# Designing a minibinder against an efflux adaptor subunit

The chemical problem at this site is how to cover an uneven mixture of hydrophobic side chains, charged groups and backbone, spread over helices, strands and loops. Burying nonpolar surface generally pays, but a polar group that loses its water needs a new partner. The target is the periplasmic adaptor subunit of an efflux RND transporter from the Terrabacteria group, and the binder is a 78-residue helical miniprotein.

Target sequence: MNRATWLTIALLGLGLALAGCGNQIASAAESPSRLEPVQGSNVQRVILTPEAVGRIGLQTAPVRQLPGAGDTVPLAAVIYLKDGTTWVYTVAGTRTYERQQVTIAQAAGDTATLKTGPPPGTAVVTTGAAELLGSEYGVAGGQ

Starting binder: DFFDEEDKKELDEFLDSIEKKPGSNEFFHGNKEALELFLLQQAFAQFFNKFIHSDDPEEREEKRKELFDFIEKRLEKQ

Predicted structure:
């Protein structure tokens, strides 16, 4: 392998670096998240970049149906608003999350039993739920 | 008040540890309400069973308001 082969690789690397630099500069001006309005709702979907999902370490768990005990979610999934309502973020698409209101029957240990909420098997966000809520309010200019 | 001085110290230490996490501020764009909600959710996840949960709906509401006020006052000092 000679120096001419090295120069060819360097030129390709430079082109990728320029594209990467441009994307980094644009990304430095962009939020890790953006919002999508939900028609007929005051809820806005939170859409994360792949990098943001990775940095948050976002994890989900299904709503679990327990015979005789009702439906449960991890307590970490429960979002609590100032008005006293409770919510969970569900997966609404690729890196897309939408909060849905729930009511809590009881909570014990690290588990909340739902009185009302999404059906069993629904994926709800556990790790990262707080960041999704902060993003929904922060990107929209909050409320 | 539902939170004694030891509870408040524990909350402060926890919230300090959360605010030092890398990348926390990038999601909130300097929005104080967004940061407040983020800190509230972290506190709920950590302390719900210890001193927030109650079978009495009125007591739960009062504890929630006290936690909001605590976090709000903390952010006013920053």

All structures and outcomes here are computed, so treat them as plausible predictions that no measurement has checked. Every change is made in the binder, and each mutant is compared with the current lead. Initially that is the starting design, which the model cannot place on the target with confidence.

## Helix 3 and its neighbors

The first mutant combines F28Y in helix 2 with E33T, E36Y and Q41V in helix 3. With no reliable starting pose, the old residues have no contacts to assign. The combination is computed to be unfavorable. Its placement is also uncertain, and no single change can be blamed.

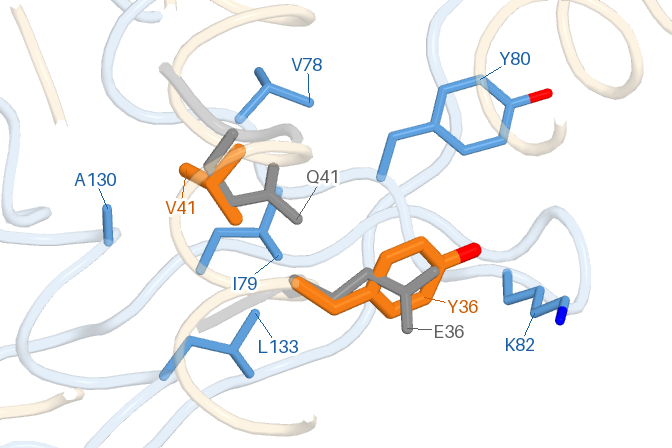
Q41V and E36Y with target Val78, Tyr80, Lys82 and Leu133, with old side chains in gray, new ones in orange and target residues in blue. Dashes in these pictures mark polar contacts in a single prediction; the text counts only contacts that most of the models share.

Q41F alone exchanges a helix 3 amide, which has no established partner, for an aromatic ring. This mutant is expected to be a weaker binder. No dependable pose emerges, so extra hydrophobic bulk here seems insufficient to anchor the binder.

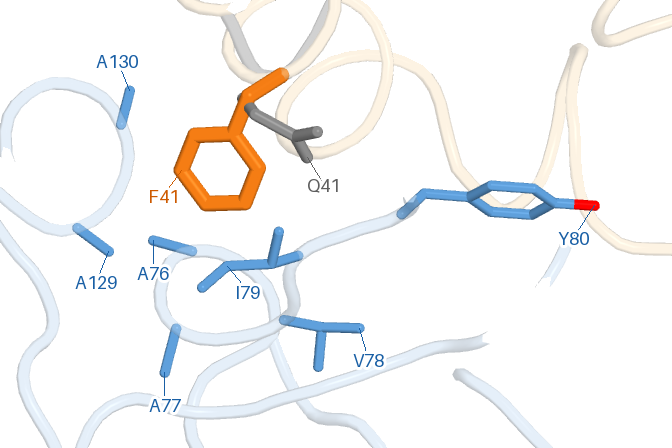
Q41F with target Val78, Ile79, Tyr80 and Ala130.

E33P replaces a glutamate near the start of helix 3, likewise without defined contacts. The modelled interface is essentially unchanged, and the starting design stays. Proline is often tolerated in a helix's first turn, which may apply here, but the binding geometry remains unresolved.

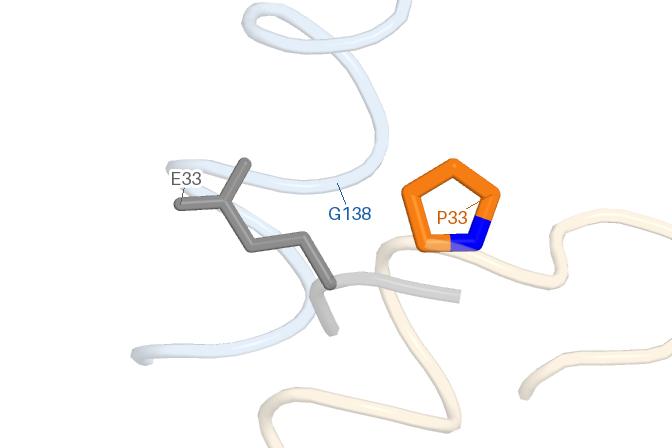
E33P near target Gly138, with the old binder laid onto the new pose.

The next mutant rewrites part of helix 2 with E26P, F27Y and F28L, and adds N49H in helix 3, all at positions with unknown partners. The modelled interface deteriorates. The binder still has no settled position, so contacts offer no explanation.

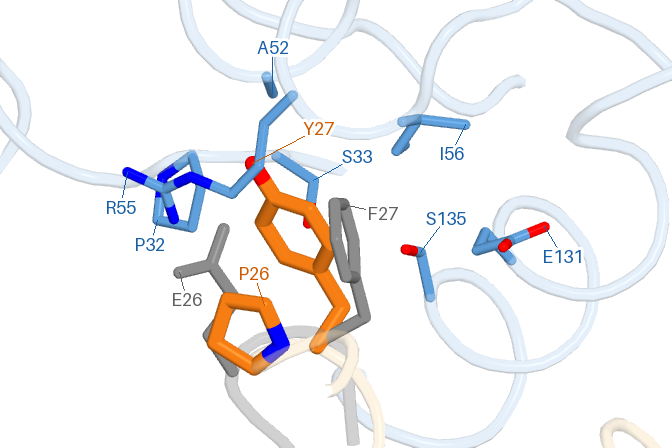
F27Y and E26P with target Pro32, Arg55, Ile56 and Glu131.

F28Y, A34R, F44M and R64E spread across helices 2, 3 and 4, adding one charge and reversing another at residues with no assigned contacts. Together they are computed to be unfavorable. The pose stays uncertain, and their effects cannot be separated.

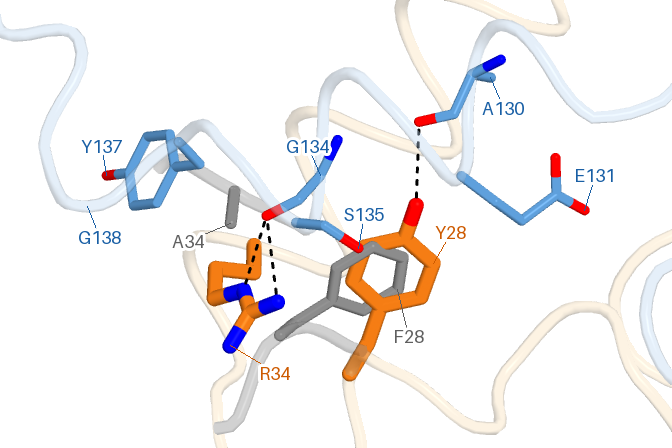
A34R and F28Y with target Glu131, Gly134, Tyr137 and Gly138.

F2V, near the N terminus, comes with A34S, E36M and F48H in helix 3, again with no old contacts to go on. Predicted binding stays about the same, and the changes are not kept. Since neither design docks convincingly, this says little about the individual positions.

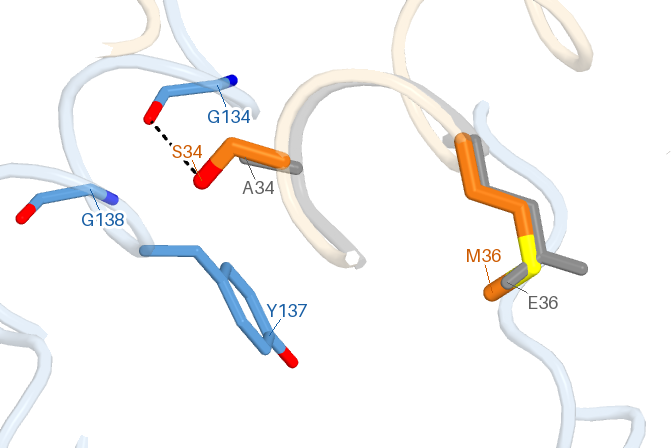
A34S and E36M with target Gly134, Tyr137 and Gly138, with the old binder laid onto the new pose.

E33Q removes the charge of binder Glu33, whose partners are still undefined, while preserving its length. The result is expected to be a weaker binder. It has no trustworthy pose either, so neutralizing this residue is apparently not enough to establish one.

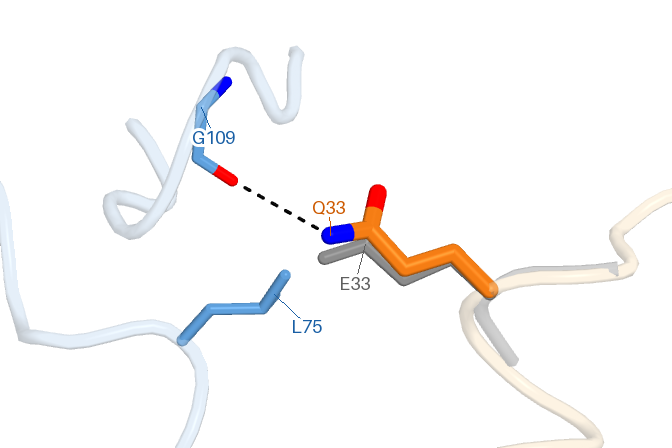
E33Q with target Leu75 and Gly109, with the old binder laid onto the new pose.

## The central face of helix 3 and adjoining helix 2

L37Y, L40F and F44Y fall along one face of helix 3, and K65D accompanies them in helix 4. None of the old residues has a dependable contact. The modelled interface improves, and this mutant becomes the current lead, with a defined pose.

Binder Tyr37 rests against target Leu81, Lys82, Leu133 and Tyr137, and hydrogen bonds to the Lys82 backbone. Binder Phe40 and Tyr44 both meet target Tyr80, while Asp65 makes no consistent contact. The row of rings plausibly supplies a broad packing surface, with the hydrogen bond helping to orient it, although no one change can take the credit.

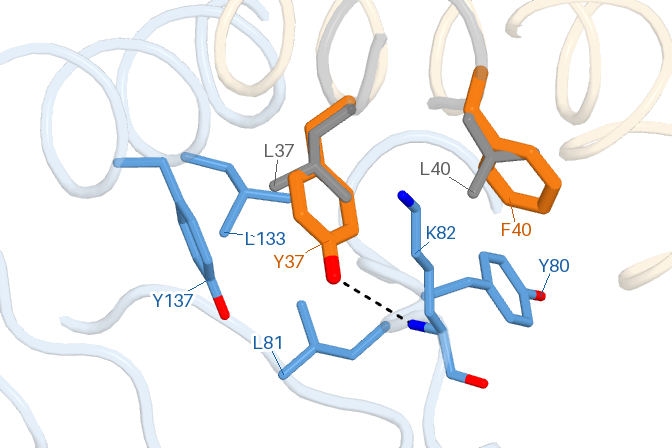
L37Y and L40F with target Tyr80, Leu81, Lys82, Leu133 and Tyr137.

On that background come F28M, Y37Q, F38M and Q41E. Besides the Tyr37 contacts just described, binder Phe28 lies on target Gly134, and Phe38 on target Ala130 and Glu131. Binder Gln41 fits against target Ile79, Ala130 and Leu133 and hydrogen bonds to the Tyr80 backbone. The set is computed to be unfavorable, and the defined pose disappears. Removing three rings and putting a carboxylate among nonpolar residues could both contribute.

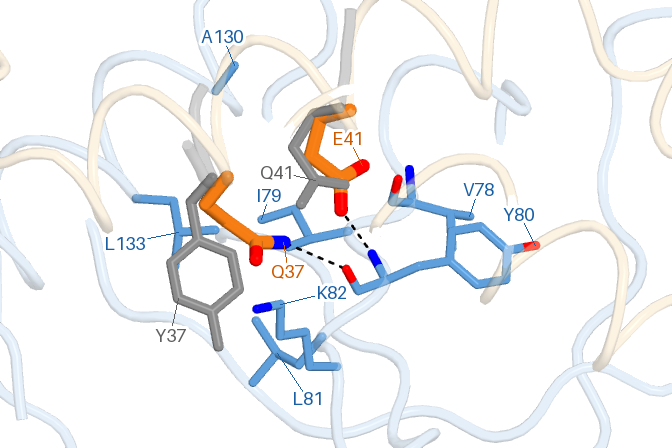
Q41E and Y37Q with target Ile79, Tyr80, Lys82, Ala130 and Leu133.

F28L changes only the ring that lies on target Gly134. The modelled interface deteriorates sharply, and the binder can no longer be placed reliably. Glycine leaves a helix's backbone exposed, and a flat ring probably covers that shallow surface in a way that branched leucine cannot.

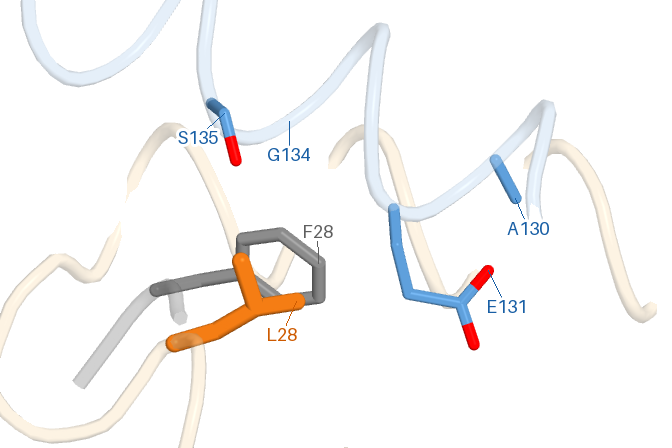
F28L with target Ala130, Glu131, Gly134 and Ser135.

## The start of helix 3 and the helix 4 flank

E33T, now on its own, shortens the glutamate that leans against target Tyr137. This mutant is expected to be a much stronger binder and becomes the current lead. The pose shifts: binder Thr33 meets target Gly138, Phe40 gains contact with target Lys82, and Phe48 leaves target Leu75.

A short, neutral residue may let this end of helix 3 seat more comfortably. On the starting design, glutamine and proline here brought no benefit, and E33T itself belonged to an unfavorable combination. The gain may therefore depend on both threonine's shape and the surrounding interface.

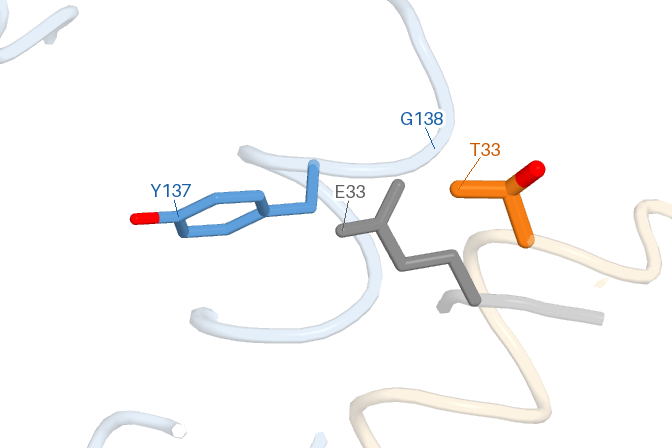
E33T with target Tyr137 and Gly138.

F38N, Q41F, R64L and F68Y alter the center and flank together. In the current lead, binder Phe38 touches target Ala130 and Glu131, and Gln41 hydrogen bonds to the backbone of target Val78 and Tyr80. Binder Arg64 bonds to the backbone of target Lys82 and touches Gly84, while binder Phe68 lies against that same lysine. The combination is computed to be strongly unfavorable, leaving no credible pose. Lost backbone hydrogen bonds are a likely factor, since neither phenylalanine nor leucine has a side chain that can make them.

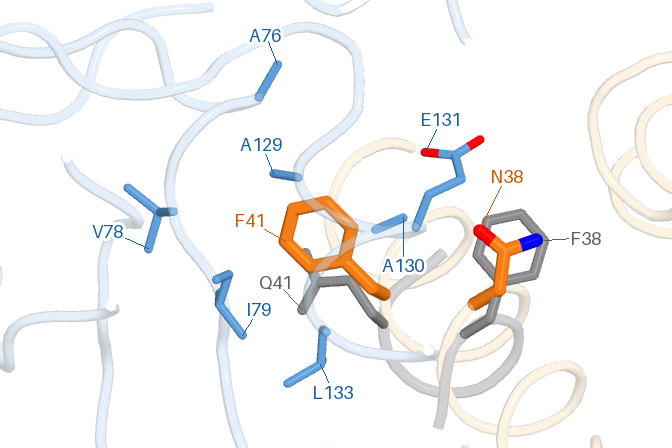
Q41F and F38N with target Val78, Ile79, Ala130, Glu131 and Leu133.

R64K keeps the positive charge on the residue that reaches target Lys82 and Gly84. A far weaker binder is expected, and its placement becomes uncertain. Charge alone thus appears insufficient. Arginine's longer reach and flat, hydrogen-donating guanidinium group probably suit this stretch of backbone better than lysine's amine.

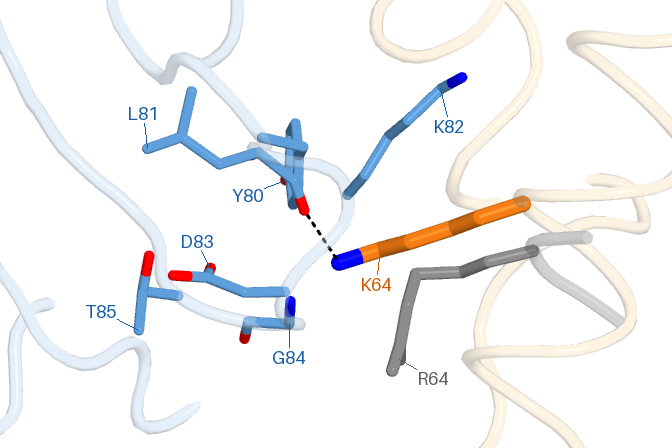
R64K with target Leu81, Lys82, Asp83 and Gly84.

## Facing the target's helical glycines

A34G removes the methyl group that sits against target Gly134. The modelled interface improves, and Gly34 is carried forward in the current lead. It only grazes target Gly134 and Gly138. The pose shifts, with binder Phe27 leaving target Ala52 and binder Asn31 losing a hydrogen bond to the backbone of target Gly138.

Those losses do not explain the gain. One possibility is that removing the methyl relieves crowding between the helices, enough to offset glycine's usual cost to helix stability.

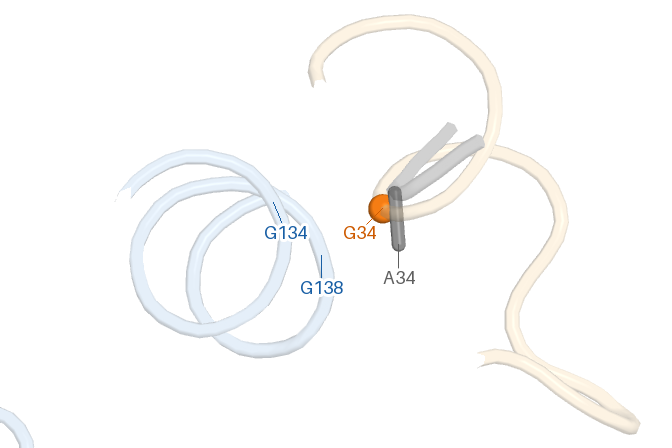
A34G with target Gly134 and Gly138.

E26Y, F28L, G34P and Y44F arrive together. Beforehand, binder Glu26 brushes target Arg55, Phe28 covers target Glu131 and Gly134, Gly34 skims the two target glycines, and Tyr44 meets target Tyr80. These changes are computed to be highly unfavorable, and no reliable pose remains. F28L was already damaging alone, and proline may distort helix 3, but the individual shares are unknown.

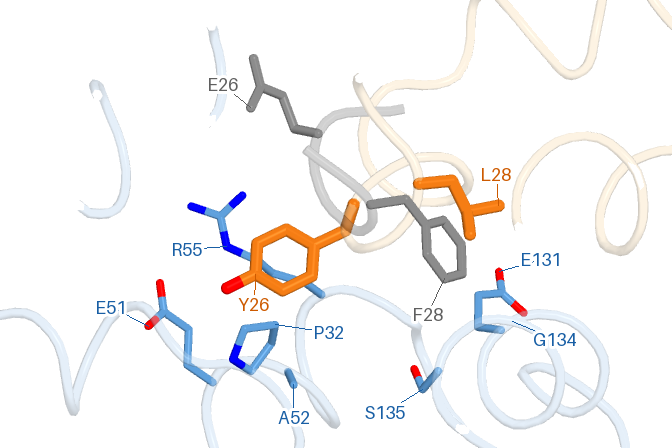
F28L and E26Y with target Pro32, Arg55, Glu131 and Gly134.

F28V puts a small, branched side chain in place of the ring over target Glu131 and Gly134. This mutant is expected to be a much weaker binder. In a shifted pose, Val28 retains only Gly134, and binder Thr33 loses target Gly138. New contacts from binder Phe27 to target Ala52 and binder Tyr37 to target Leu133 do not compensate. Taken with leucine, valine suggests that this position needs the breadth of a ring as well as hydrophobicity.

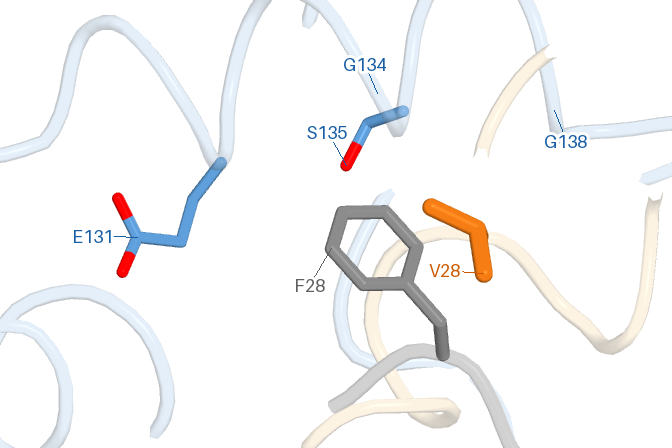
F28V with target Glu131, Gly134, Ser135 and Gly138.

## The rim of the interface

N49K adds a positive charge at a helix 3 position that has no persistent contact with the target. The modelled interface is about as good as before, so the current lead keeps Asn49. Lys49 finds no steady partner either, which probably accounts for the indifference. Elsewhere, a salt bridge appears between binder Glu26 and target Arg55 without a clear benefit.

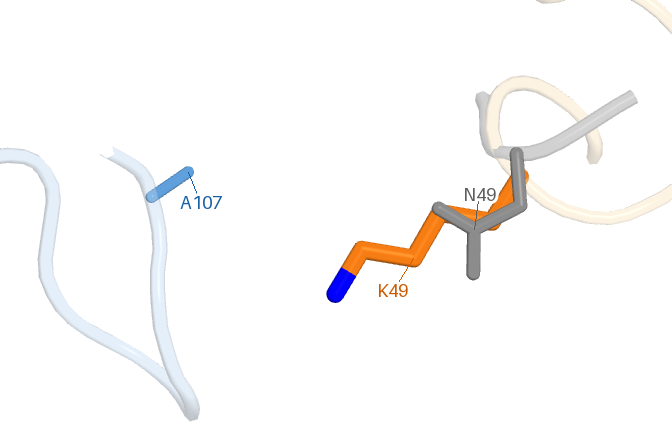
N49K with target Ala107.

N31D converts the loop amide that touches target Gly138 into a carboxylate of similar size. The change is computed to be unfavorable. Asp31 still touches Gly138, while binder Arg64 loses its packing against target Lys82. Partly burying a charge without a partner may be costly, though the local contacts do not settle the cause.

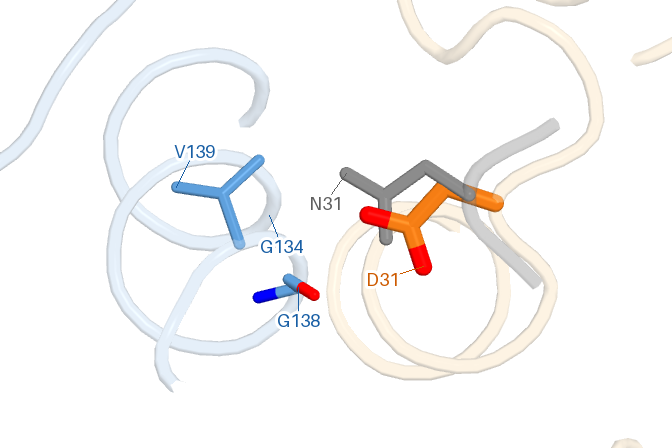
N31D with target Gly134, Gly138 and Val139.

## What this target wants from a binder

The best design overall is the A34G mutant, which also carries E33T, L37Y, L40F, F44Y and K65D. It has a confidently modelled interface and is expected to be a far stronger binder than the starting design.

Final binder: DFFDEEDKKELDEFLDSIEKKPGSNEFFHGNKTGLEYFLFQQAYAQFFNKFIHSDDPEEREEKRDELFDFIEKRLEKQ

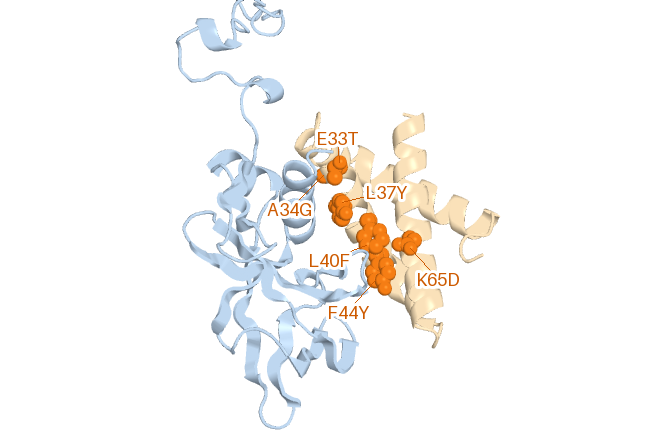
The whole final complex, with the target in pale blue, the binder in pale orange and side chains that differ from the start as orange spheres.

The predictions favor an aromatic face on binder helix 3: Tyr37 against target Tyr137, Phe38 against target Ala130 and Glu131, Phe40 against target Leu81 and Lys82, and Tyr44 and Phe48 against target Tyr80. Within that face, binder Gln41 offers an amide to the backbone of target Val78 and Tyr80. Support for these residues comes mostly from contacts and grouped changes. On the flanks, binder Phe27 meets target Pro32, Ile56 and Glu131, and binder Phe68 meets target Lys82.

Single changes give firmer guidance. Opposite target Gly134 and Gly138, the model prefers a broad phenylalanine at binder position 28, neutral asparagine at 31, compact threonine at 33 and glycine at 34. At binder position 64 it prefers arginine, bonded to the backbone of target Lys82.

The substitutions to avoid, by these predictions, are leucine or valine at 28, aspartate at 31 and lysine at 64, along with combinations that strip rings from helix 3 and replace Gln41. Matching a residue's hydrophobicity or charge is not enough where its shape and hydrogen bonding appear to hold the pose.